# Nanobody variants against an Actinomycetes DUF3107 domain-containing protein

A helical phenylalanine marks the binding site on the target, a DUF3107 domain-containing protein from Actinomycetes. Around it lie the rest of its helix, a short loop and a β-strand. The binder is a 117-residue nanobody (VHH). All structures and binding outcomes here are computed predictions, with no measurements behind them.

Target sequence: MEVKIGVSESSRELVVNSAQSPAEVEALVSTAFAGKDGVLSLEDEKGRKFLIQTAKVSYVEIGPSDPRKVGFATT

Starting nanobody: QLQLVESGGGLVQAGGSMRLSCAASGFTGIVVTGWHRQAPGKQRELVAKIGGGGTLYDDSVKGRFTISRDNTKNTVYLQMNSLKVEDTAVYYCAALHFRDGVFRWYWGQGTQVTVSS

Modelled complex:
Amino acid sequence: MEVKIGVSESSRELVVNSAQSPAEVEALVSTAFAGKDGVLSLEDEKGRKFLIQTAKVSYVEIGPSDPRKVGFATT
Amino acid sequence: QLQLVESGGGLVQAGGSMRLSCAASGFTGIVVTGWHRQAPGKQRELVAKIGGGGTLYDDSVKGRFTISRDNTKNTVYLQMNSLKVEDTAVYYCAALHFRDGVFRWYWGQGTQVTVSS
């Protein structure tokens, strides 16, 4: 499913295709912003890691469950 | 409209105390609320945050500052004791909001804290 990350001072949006569920990503993001490390770490479906300073994040949008995995057409 | 309003800043002598307030209006789904500060010519730094089942403080303020939350008023407080000249900065309230699958940061306008010797 897609996770979209808005980064401060940039017009570009980061898109991470996560293999985790929306609920798992929600918990991961909440933990990252509650913790002291100052880094949001996401992993895509291919195992690539994306490290984003939490101070630079303006928003995180968690997409719905991957429609291809549920077997219906999307528009 | 979603708003964060800081209050309580001003001038205080070193060794004194001050309490900052951050009132949130129009918000449901606040995950984390925190205080940041920015001194002239420096980067904005985290001071304290509350949420996710706990509190976290920058090492420079531990034992002197206390963050707390009044859920009935949707207000977060920063109690600042034993203030030092080095604590002089603009203090910003920030809140992480989650709704409809979206986390979004909101920031207040900032309140000036000046600690005189």
């Amino acid at each position: 499913m897609e996770v979209k990350i808005g980064v401060s001072e940039s017009s570009r949006e980061l898109v991470v295709n996560s293999a985790q569920s929306p609920a798992e990503v929600e918990a991961l993001v909440s933990t990252a912003f509650a913790g002291k490390d100052g880094v949001l770490s996401l992993e895509d479906e291919k195992g690539r890691k994306f490290l984003i300073q939490t101070a630079k994040v303006s928003y995180v949008e968690i997409g719905p469950s991957d429609p291809r995995k549920v077997g219906f057409a999307t528009t | 409209q979603l708003q964060l309003v800081e209050s309580g800043g001003g001038l205080v002598q070193a060794g004194g105390s001050m309490r900052l307030s951050c009132a949130a209006s129009g918000f449901t789904g606040i995950v984390v609320t925190g205080w940041h500060r920015q001194a002239p010519g420096k980067q904005r730094e985290l001071v304290a945050k509350i949420g996710g089942g706990g509190t976290l403080y920058d090492d420079s303020v531990k034992g002197r500052f206390t963050i707390s939350r009044d859920n009935t008023k949707n207000t977060v407080y920063l109690q600042m004791n034993s203030l030092k000249v080095e604590d002089t900065a603009v203090y910003y309230c920030a809140a992480l909001h989650f709704r409809d699958g979206v986390f979004r940061w909101y920031w207040g306008q900032g309140t000036q804290v000046t600690v005189s010797s």

Numbering is sequential along each chain and follows no antibody scheme. At the start, the binder's CDR3 pairs with the target strand, with Gly101, Phe103 and Trp105 making backbone hydrogen bonds to target Ile62, Val60 and Ser58. Binder Leu96 and Trp105 rest on target Phe33, while CDR2 meets the loop at target Gly35 and Lys36. Each step mutates the incumbent, the best design so far.

## CDR3 and the CDR2 flank

In step 1, calculations indicate that p.Trp105Met favors complex formation. In CDR3, methionine keeps the contact with target Phe33 and the backbone bond to Ser58, and also packs against that serine. A flexible chain may fit here more easily than a broad indole. This variant becomes the incumbent.

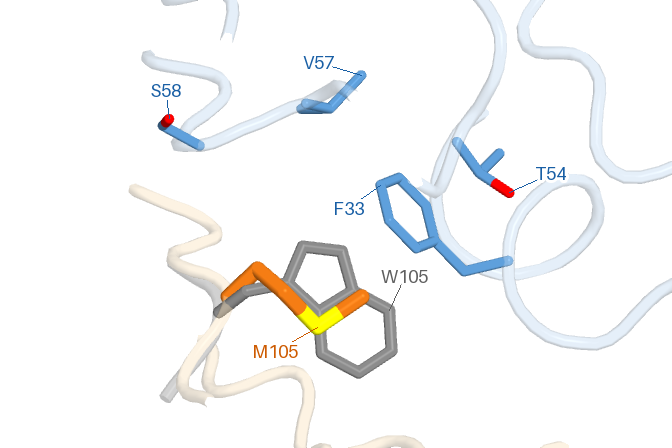
The p.Trp105Met mutation beside target Phe33 and Ser58, with the old side chain gray, the new one orange and target residues blue. The close-ups each come from a single predicted structure, whose polar contacts are dashed; a bond that most other predictions lack is treated as absent in the text.

Step 2 introduces p.Lys49Leu/p.Leu56Glu/p.Phe98Asn, with a predicted effect that is strongly unfavorable for binding. In CDR2, Leu49 cannot replace lysine's hydrogen bonds to the backbone of target Phe33 and Gly35, and Glu56 only grazes the loop that leucine covered. In CDR3, Asn98 trades packing on target Glu26 for a hydrogen bond. The three effects cannot be separated.

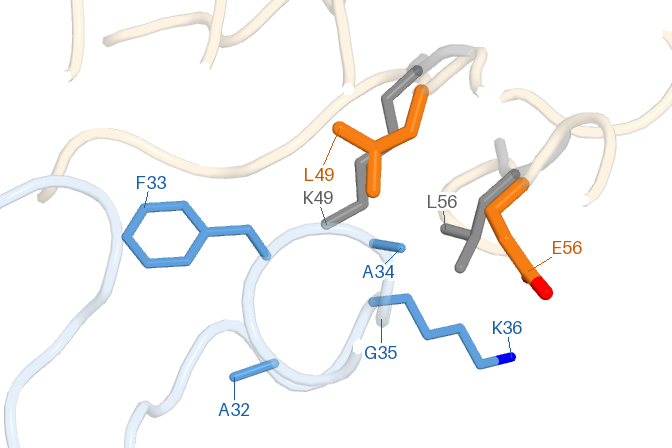
The p.Lys49Leu/p.Leu56Glu mutations beside target Ala32 through Lys36.

In step 3, the p.Val32Ile/p.Phe103Arg variant is expected to bind far less avidly than the incumbent. It cannot be placed reliably on the target, so its contacts are unknown. In the incumbent, CDR1 Val32 touches target Ala34, and CDR3 Phe103 lies among target Glu26, Val29, Val60 and Ile62. A charge in that largely hydrophobic patch is a plausible cause, though it is not tested alone.

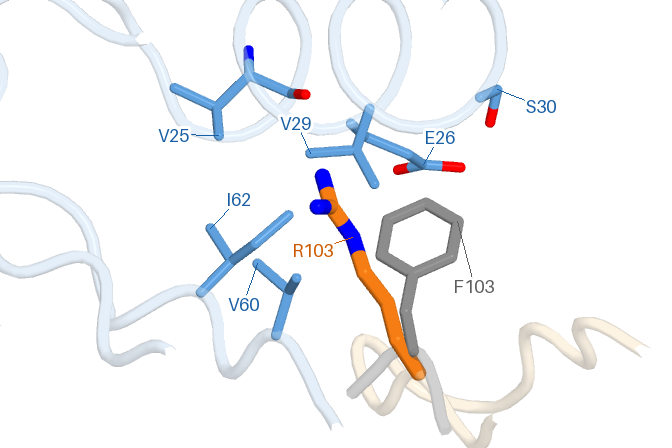
The p.Phe103Arg mutation, laid onto the earlier design's pose, near target Glu26, Val29, Val60 and Ile62.

In step 4, p.Phe98Ser produces looser predicted binding than the incumbent shows. The binder's phenylalanine lies against target Glu26, whereas serine makes no lasting contact, probably because it is too short.

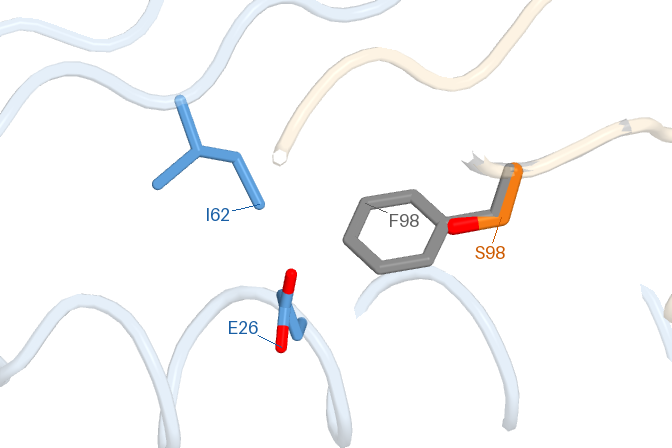
The p.Phe98Ser mutation with target Glu26 and Ile62.

## The end of CDR3 and the periphery

In the modelled complex of step 5, the p.Gly54Asn/p.Arg104Trp variant binds more favorably than the incumbent. CDR2 Asn54 brushes target Ala34, where glycine had no steady contact, and Trp104 takes over arginine's packing on target Tyr59. Binder Val31 and Val32 gain contacts with target Ser30 and Phe33, respectively, while binder Asp59 loses a salt bridge to target Lys36. The added helix packing may outweigh that loss. Both mutations carry forward, with neither individually credited.

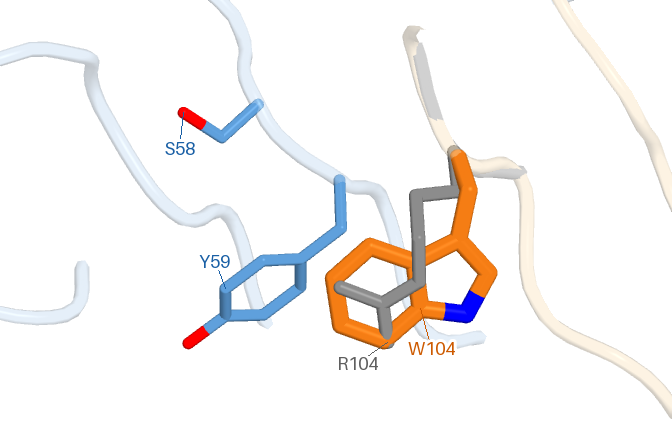
The p.Arg104Trp mutation beside target Ser58 and Tyr59.

In step 6, the affinity of p.Thr28Glu/p.Trp104Arg/p.Met105His is estimated to be higher than the incumbent's. His105 retains methionine's contacts, reaches target Ala55 and hydrogen-bonds to the backbone of target Thr54 and Val57. Binder framework residue Trp107 also settles on that alanine. The restored Arg104 only skims the strand, and CDR1 position 28 makes no steady contact before or after. Histidine's polar ring is therefore the likeliest contributor, although this step does not isolate it. The variant becomes the incumbent.

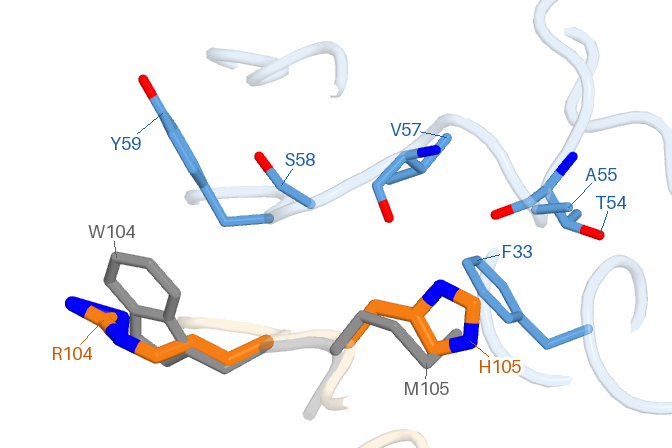
The p.Trp104Arg/p.Met105His mutations with target Phe33, Thr54, Ala55, Val57, Ser58 and Tyr59.

## CDR2 and the flanking loops

In step 7, calculations indicate that p.Leu56Val is roughly neutral toward complex formation. Valine keeps the contact with target Lys36 but loses Gly35, suggesting that a smaller hydrophobic side chain suffices. The incumbent keeps Leu56.

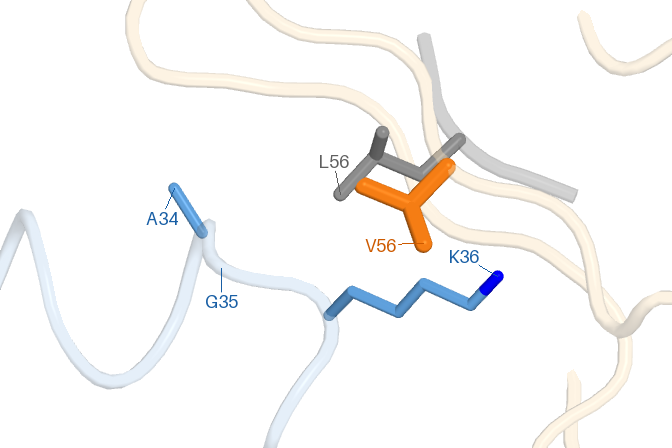
The p.Leu56Val mutation beside target Ala34, Gly35 and Lys36.

Step 8 introduces p.Gly51Leu/p.Phe103Asn/p.His105Met, with a computed effect that is highly unfavorable for binding. No dependable arrangement of the complex emerges. The mutations enlarge a non-contacting CDR2 glycine, remove the CDR3 ring that bridges the target's helix and strand, and give up histidine's hydrogen-bonding side chain. Any of these could contribute.

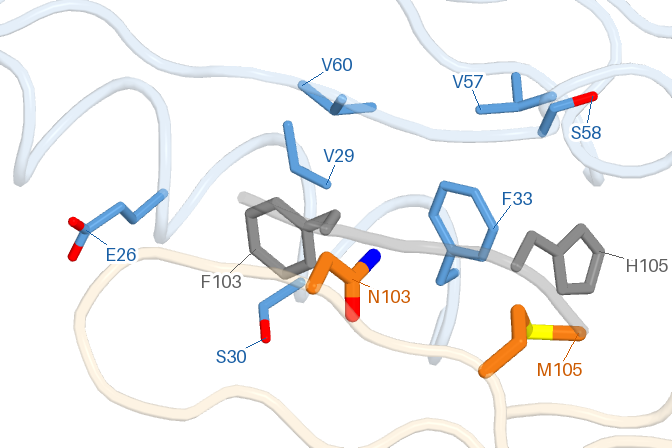
The p.Phe103Asn/p.His105Met mutations with target Val29, Phe33, Ser58 and Val60.

In step 9, the p.Val31Gln/p.Gly51Trp/p.Leu56Thr variant is predicted to bind less avidly than the incumbent. Trp51 gains packing on target Ala34, but Gln31 has only a glancing contact with target Ser30, where valine packed, and Thr56 keeps target Lys36 without Gly35. The added bulk apparently does not make up for two more polar replacements, and may carry its own cost.

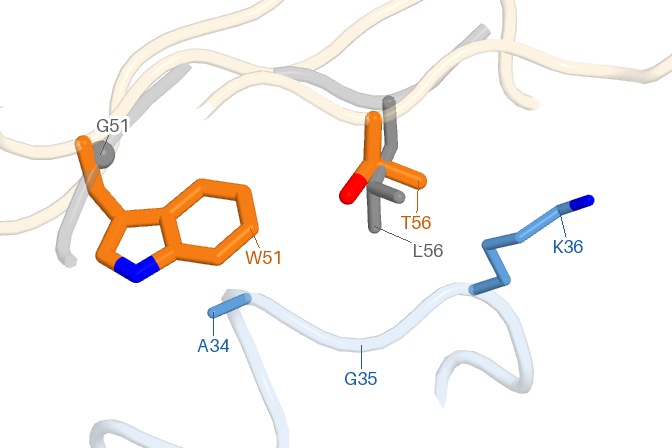
The p.Gly51Trp/p.Leu56Thr mutations near target Ala34, Gly35 and Lys36.

In step 10, p.Leu56Thr/p.Leu96Phe loosens modelled binding relative to the incumbent. Thr56 scarcely reaches the target loop, while CDR3 Phe96 touches target Val29 as well as Phe33. Binder His105 loses its packing on target Phe33 and its bond to Thr54, and binder Trp107 leaves target Ala55. The larger ring may disturb the histidine's seating.

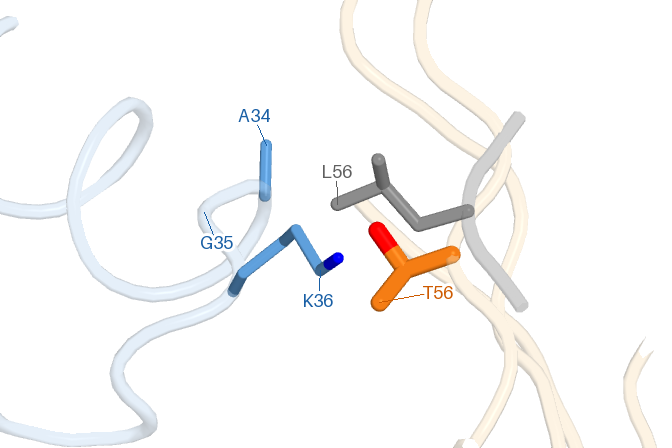
The p.Leu56Thr mutation beside target Ala34, Gly35 and Lys36.

## The strand pairing and its surroundings

In the computed complex of step 11, p.Leu56Asn/p.Phe103His/p.Arg104Tyr binds much less favorably than the incumbent. Its position is too uncertain to assign contacts, including any for Tyr104. Two hydrophobic binder residues, Leu56 on the target loop and Phe103 between helix and strand, become polar. An aromatic ring alone may not be enough at position 103.

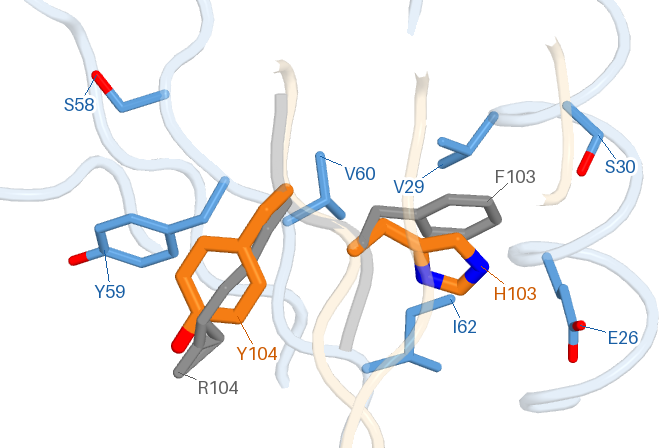
The p.Phe103His/p.Arg104Tyr mutations with target Val29, Tyr59, Val60 and Ile62.

In step 12, the affinity of p.Gly51Asp/p.Val102Ile/p.His105Trp is estimated to be far below the incumbent's. Asp51 gains target Ala34, Ile102 keeps valine's contact with target Glu61, and binder Arg104 now rests on target Tyr59. Trp105 retains target Phe33 and the strand pairing but lacks the bonds to target Thr54 and Val57, and neither it nor binder Trp107 packs on target Ala55. These losses plausibly dominate.

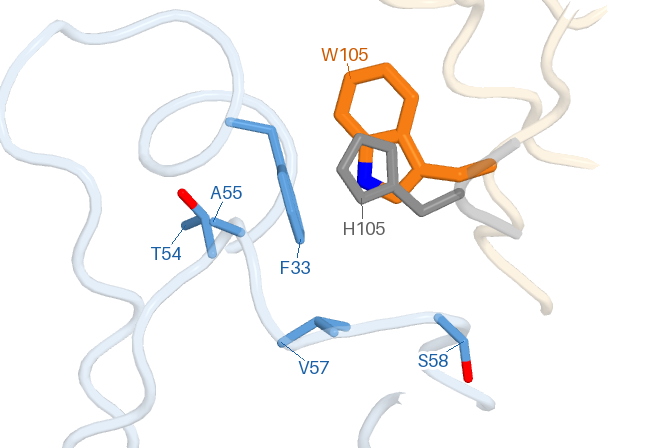
The p.His105Trp mutation among target Phe33, Thr54, Ala55, Val57 and Ser58.

In step 13, calculations indicate that p.Leu56Arg/p.Leu96Phe/p.His105Arg strongly disfavors complex formation. Arg56 adds a hydrogen bond to the backbone of target Lys36 but leaves Gly35, and Phe96 stays on target Phe33. Arg105 reproduces histidine's hydrogen bonds without its packing. Binder Lys49 and Trp107 also lose target Ala34 and Ala55, respectively. Hydrogen bonds seem insufficient without a close fit.

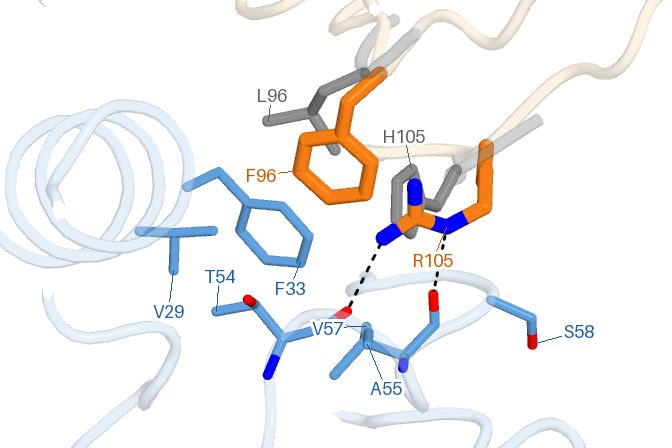
The p.Leu96Phe/p.His105Arg mutations with target Val29, Phe33, Thr54 and Val57.

## Around target Phe33

Step 14 introduces p.Val31Ser, with a predicted effect that is unfavorable for binding. Serine loses valine's CDR1 contact with target Ser30, and binder Lys49 no longer packs on target Ala34. Valine's small nonpolar surface may help seat the nanobody on the helix.

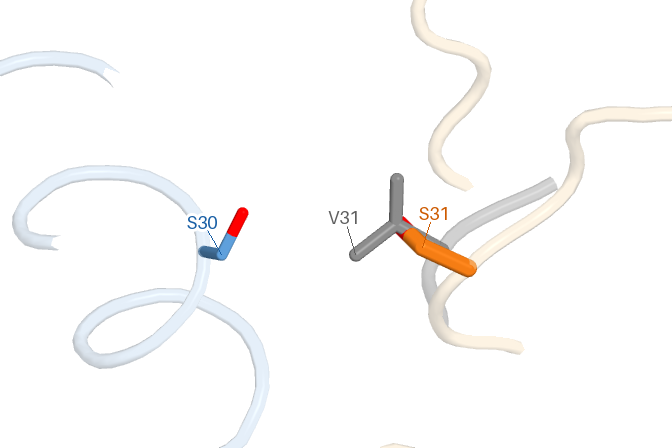
The p.Val31Ser mutation beside target Ser30.

In step 15, the p.Lys49Tyr variant is expected to bind less avidly than the incumbent. Lysine donates hydrogen bonds to the backbone of target Phe33 and Gly35 and lies against Ala34, whereas tyrosine holds no stable contact. Binder Val31 and Val32 also lose target Ser30 and Phe33. A flexible, positively charged donor probably suits the exposed carbonyls at the helix end.

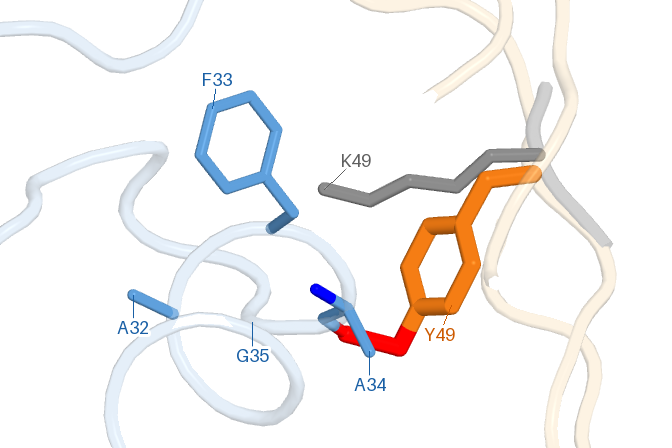
The p.Lys49Tyr mutation near target Ala32 through Gly35.

In step 16, p.Lys49Ile/p.Phe98Lys/p.Phe103Met produces far looser computed binding than the incumbent shows. The nanobody shifts, and Ile49, lacking lysine's hydrogen bonds, merely grazes target Ala27. Lys98 and Met103 keep none of the phenylalanines' contacts, and binder Val31 and Val102 leave target Ser30 and Glu61. Removing several anchors together probably explains the displacement.

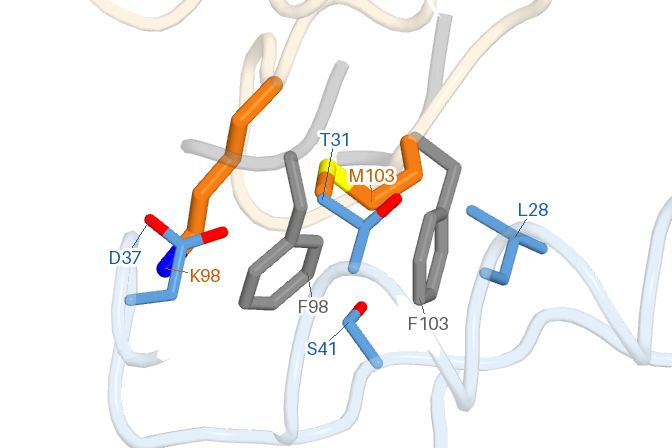
The p.Phe98Lys/p.Phe103Met mutations, with the old binder laid onto the new pose, near target Leu28, Thr31, Asp37 and Ser41.

In the modelled complex of step 17, p.His105Phe binds much less favorably than the incumbent. Phe105 touches only target Phe33 and loses all of histidine's hydrogen bonds, including the backbone pairing with target Ser58. Binder Trp107 leaves target Ala55, although binder Phe98 gains target Ile62. This single mutation suggests that histidine's polarity and compact size matter more than aromatic character.

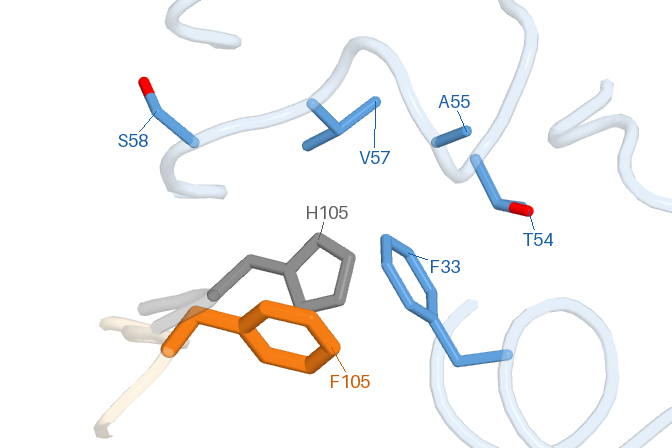
The p.His105Phe mutation among target Phe33, Thr54, Ala55, Val57 and Ser58.

## The whole interface

The best design is the step 6 variant, which has a confidently modelled interface and is predicted to bind far better than the start. It differs from the start by p.Thr28Glu/p.Gly54Asn/p.Trp105His.

Final nanobody: QLQLVESGGGLVQAGGSMRLSCAASGFEGIVVTGWHRQAPGKQRELVAKIGGGNTLYDDSVKGRFTISRDNTKNTVYLQMNSLKVEDTAVYYCAALHFRDGVFRHYWGQGTQVTVSS

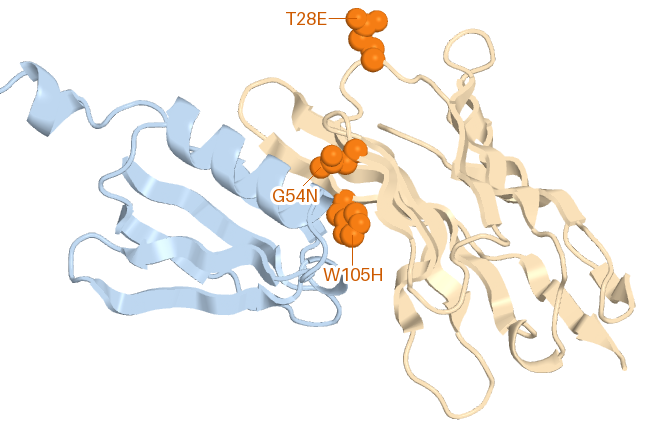
The whole final complex, with the target pale blue, the binder pale orange and side chains that differ from the start as orange spheres.

The predictions favor a CDR3 that pairs with the target strand through the backbone of positions 101, 103 and 105. At binder position 105 they prefer histidine, which both packs closely and bonds to the backbone of target Thr54 and Val57. At 103 they favor phenylalanine between helix and strand: every variant replacing it fares far worse, though always with other mutations present.

Along the target's helix and loop, the models favor the binder's Lys49 as a hydrogen-bond donor, a small hydrophobic residue at 31, phenylalanine at 98, and leucine or valine at 56. Leucine appears preferable to phenylalanine at 96, on evidence from combined mutations only. The separate value of binder Glu28 and Asn54 is unresolved. The predictions argue against large hydrophobic rings at 105, polar or charged residues at 103, loss of Lys49, and trading close packing for extra hydrogen bonds.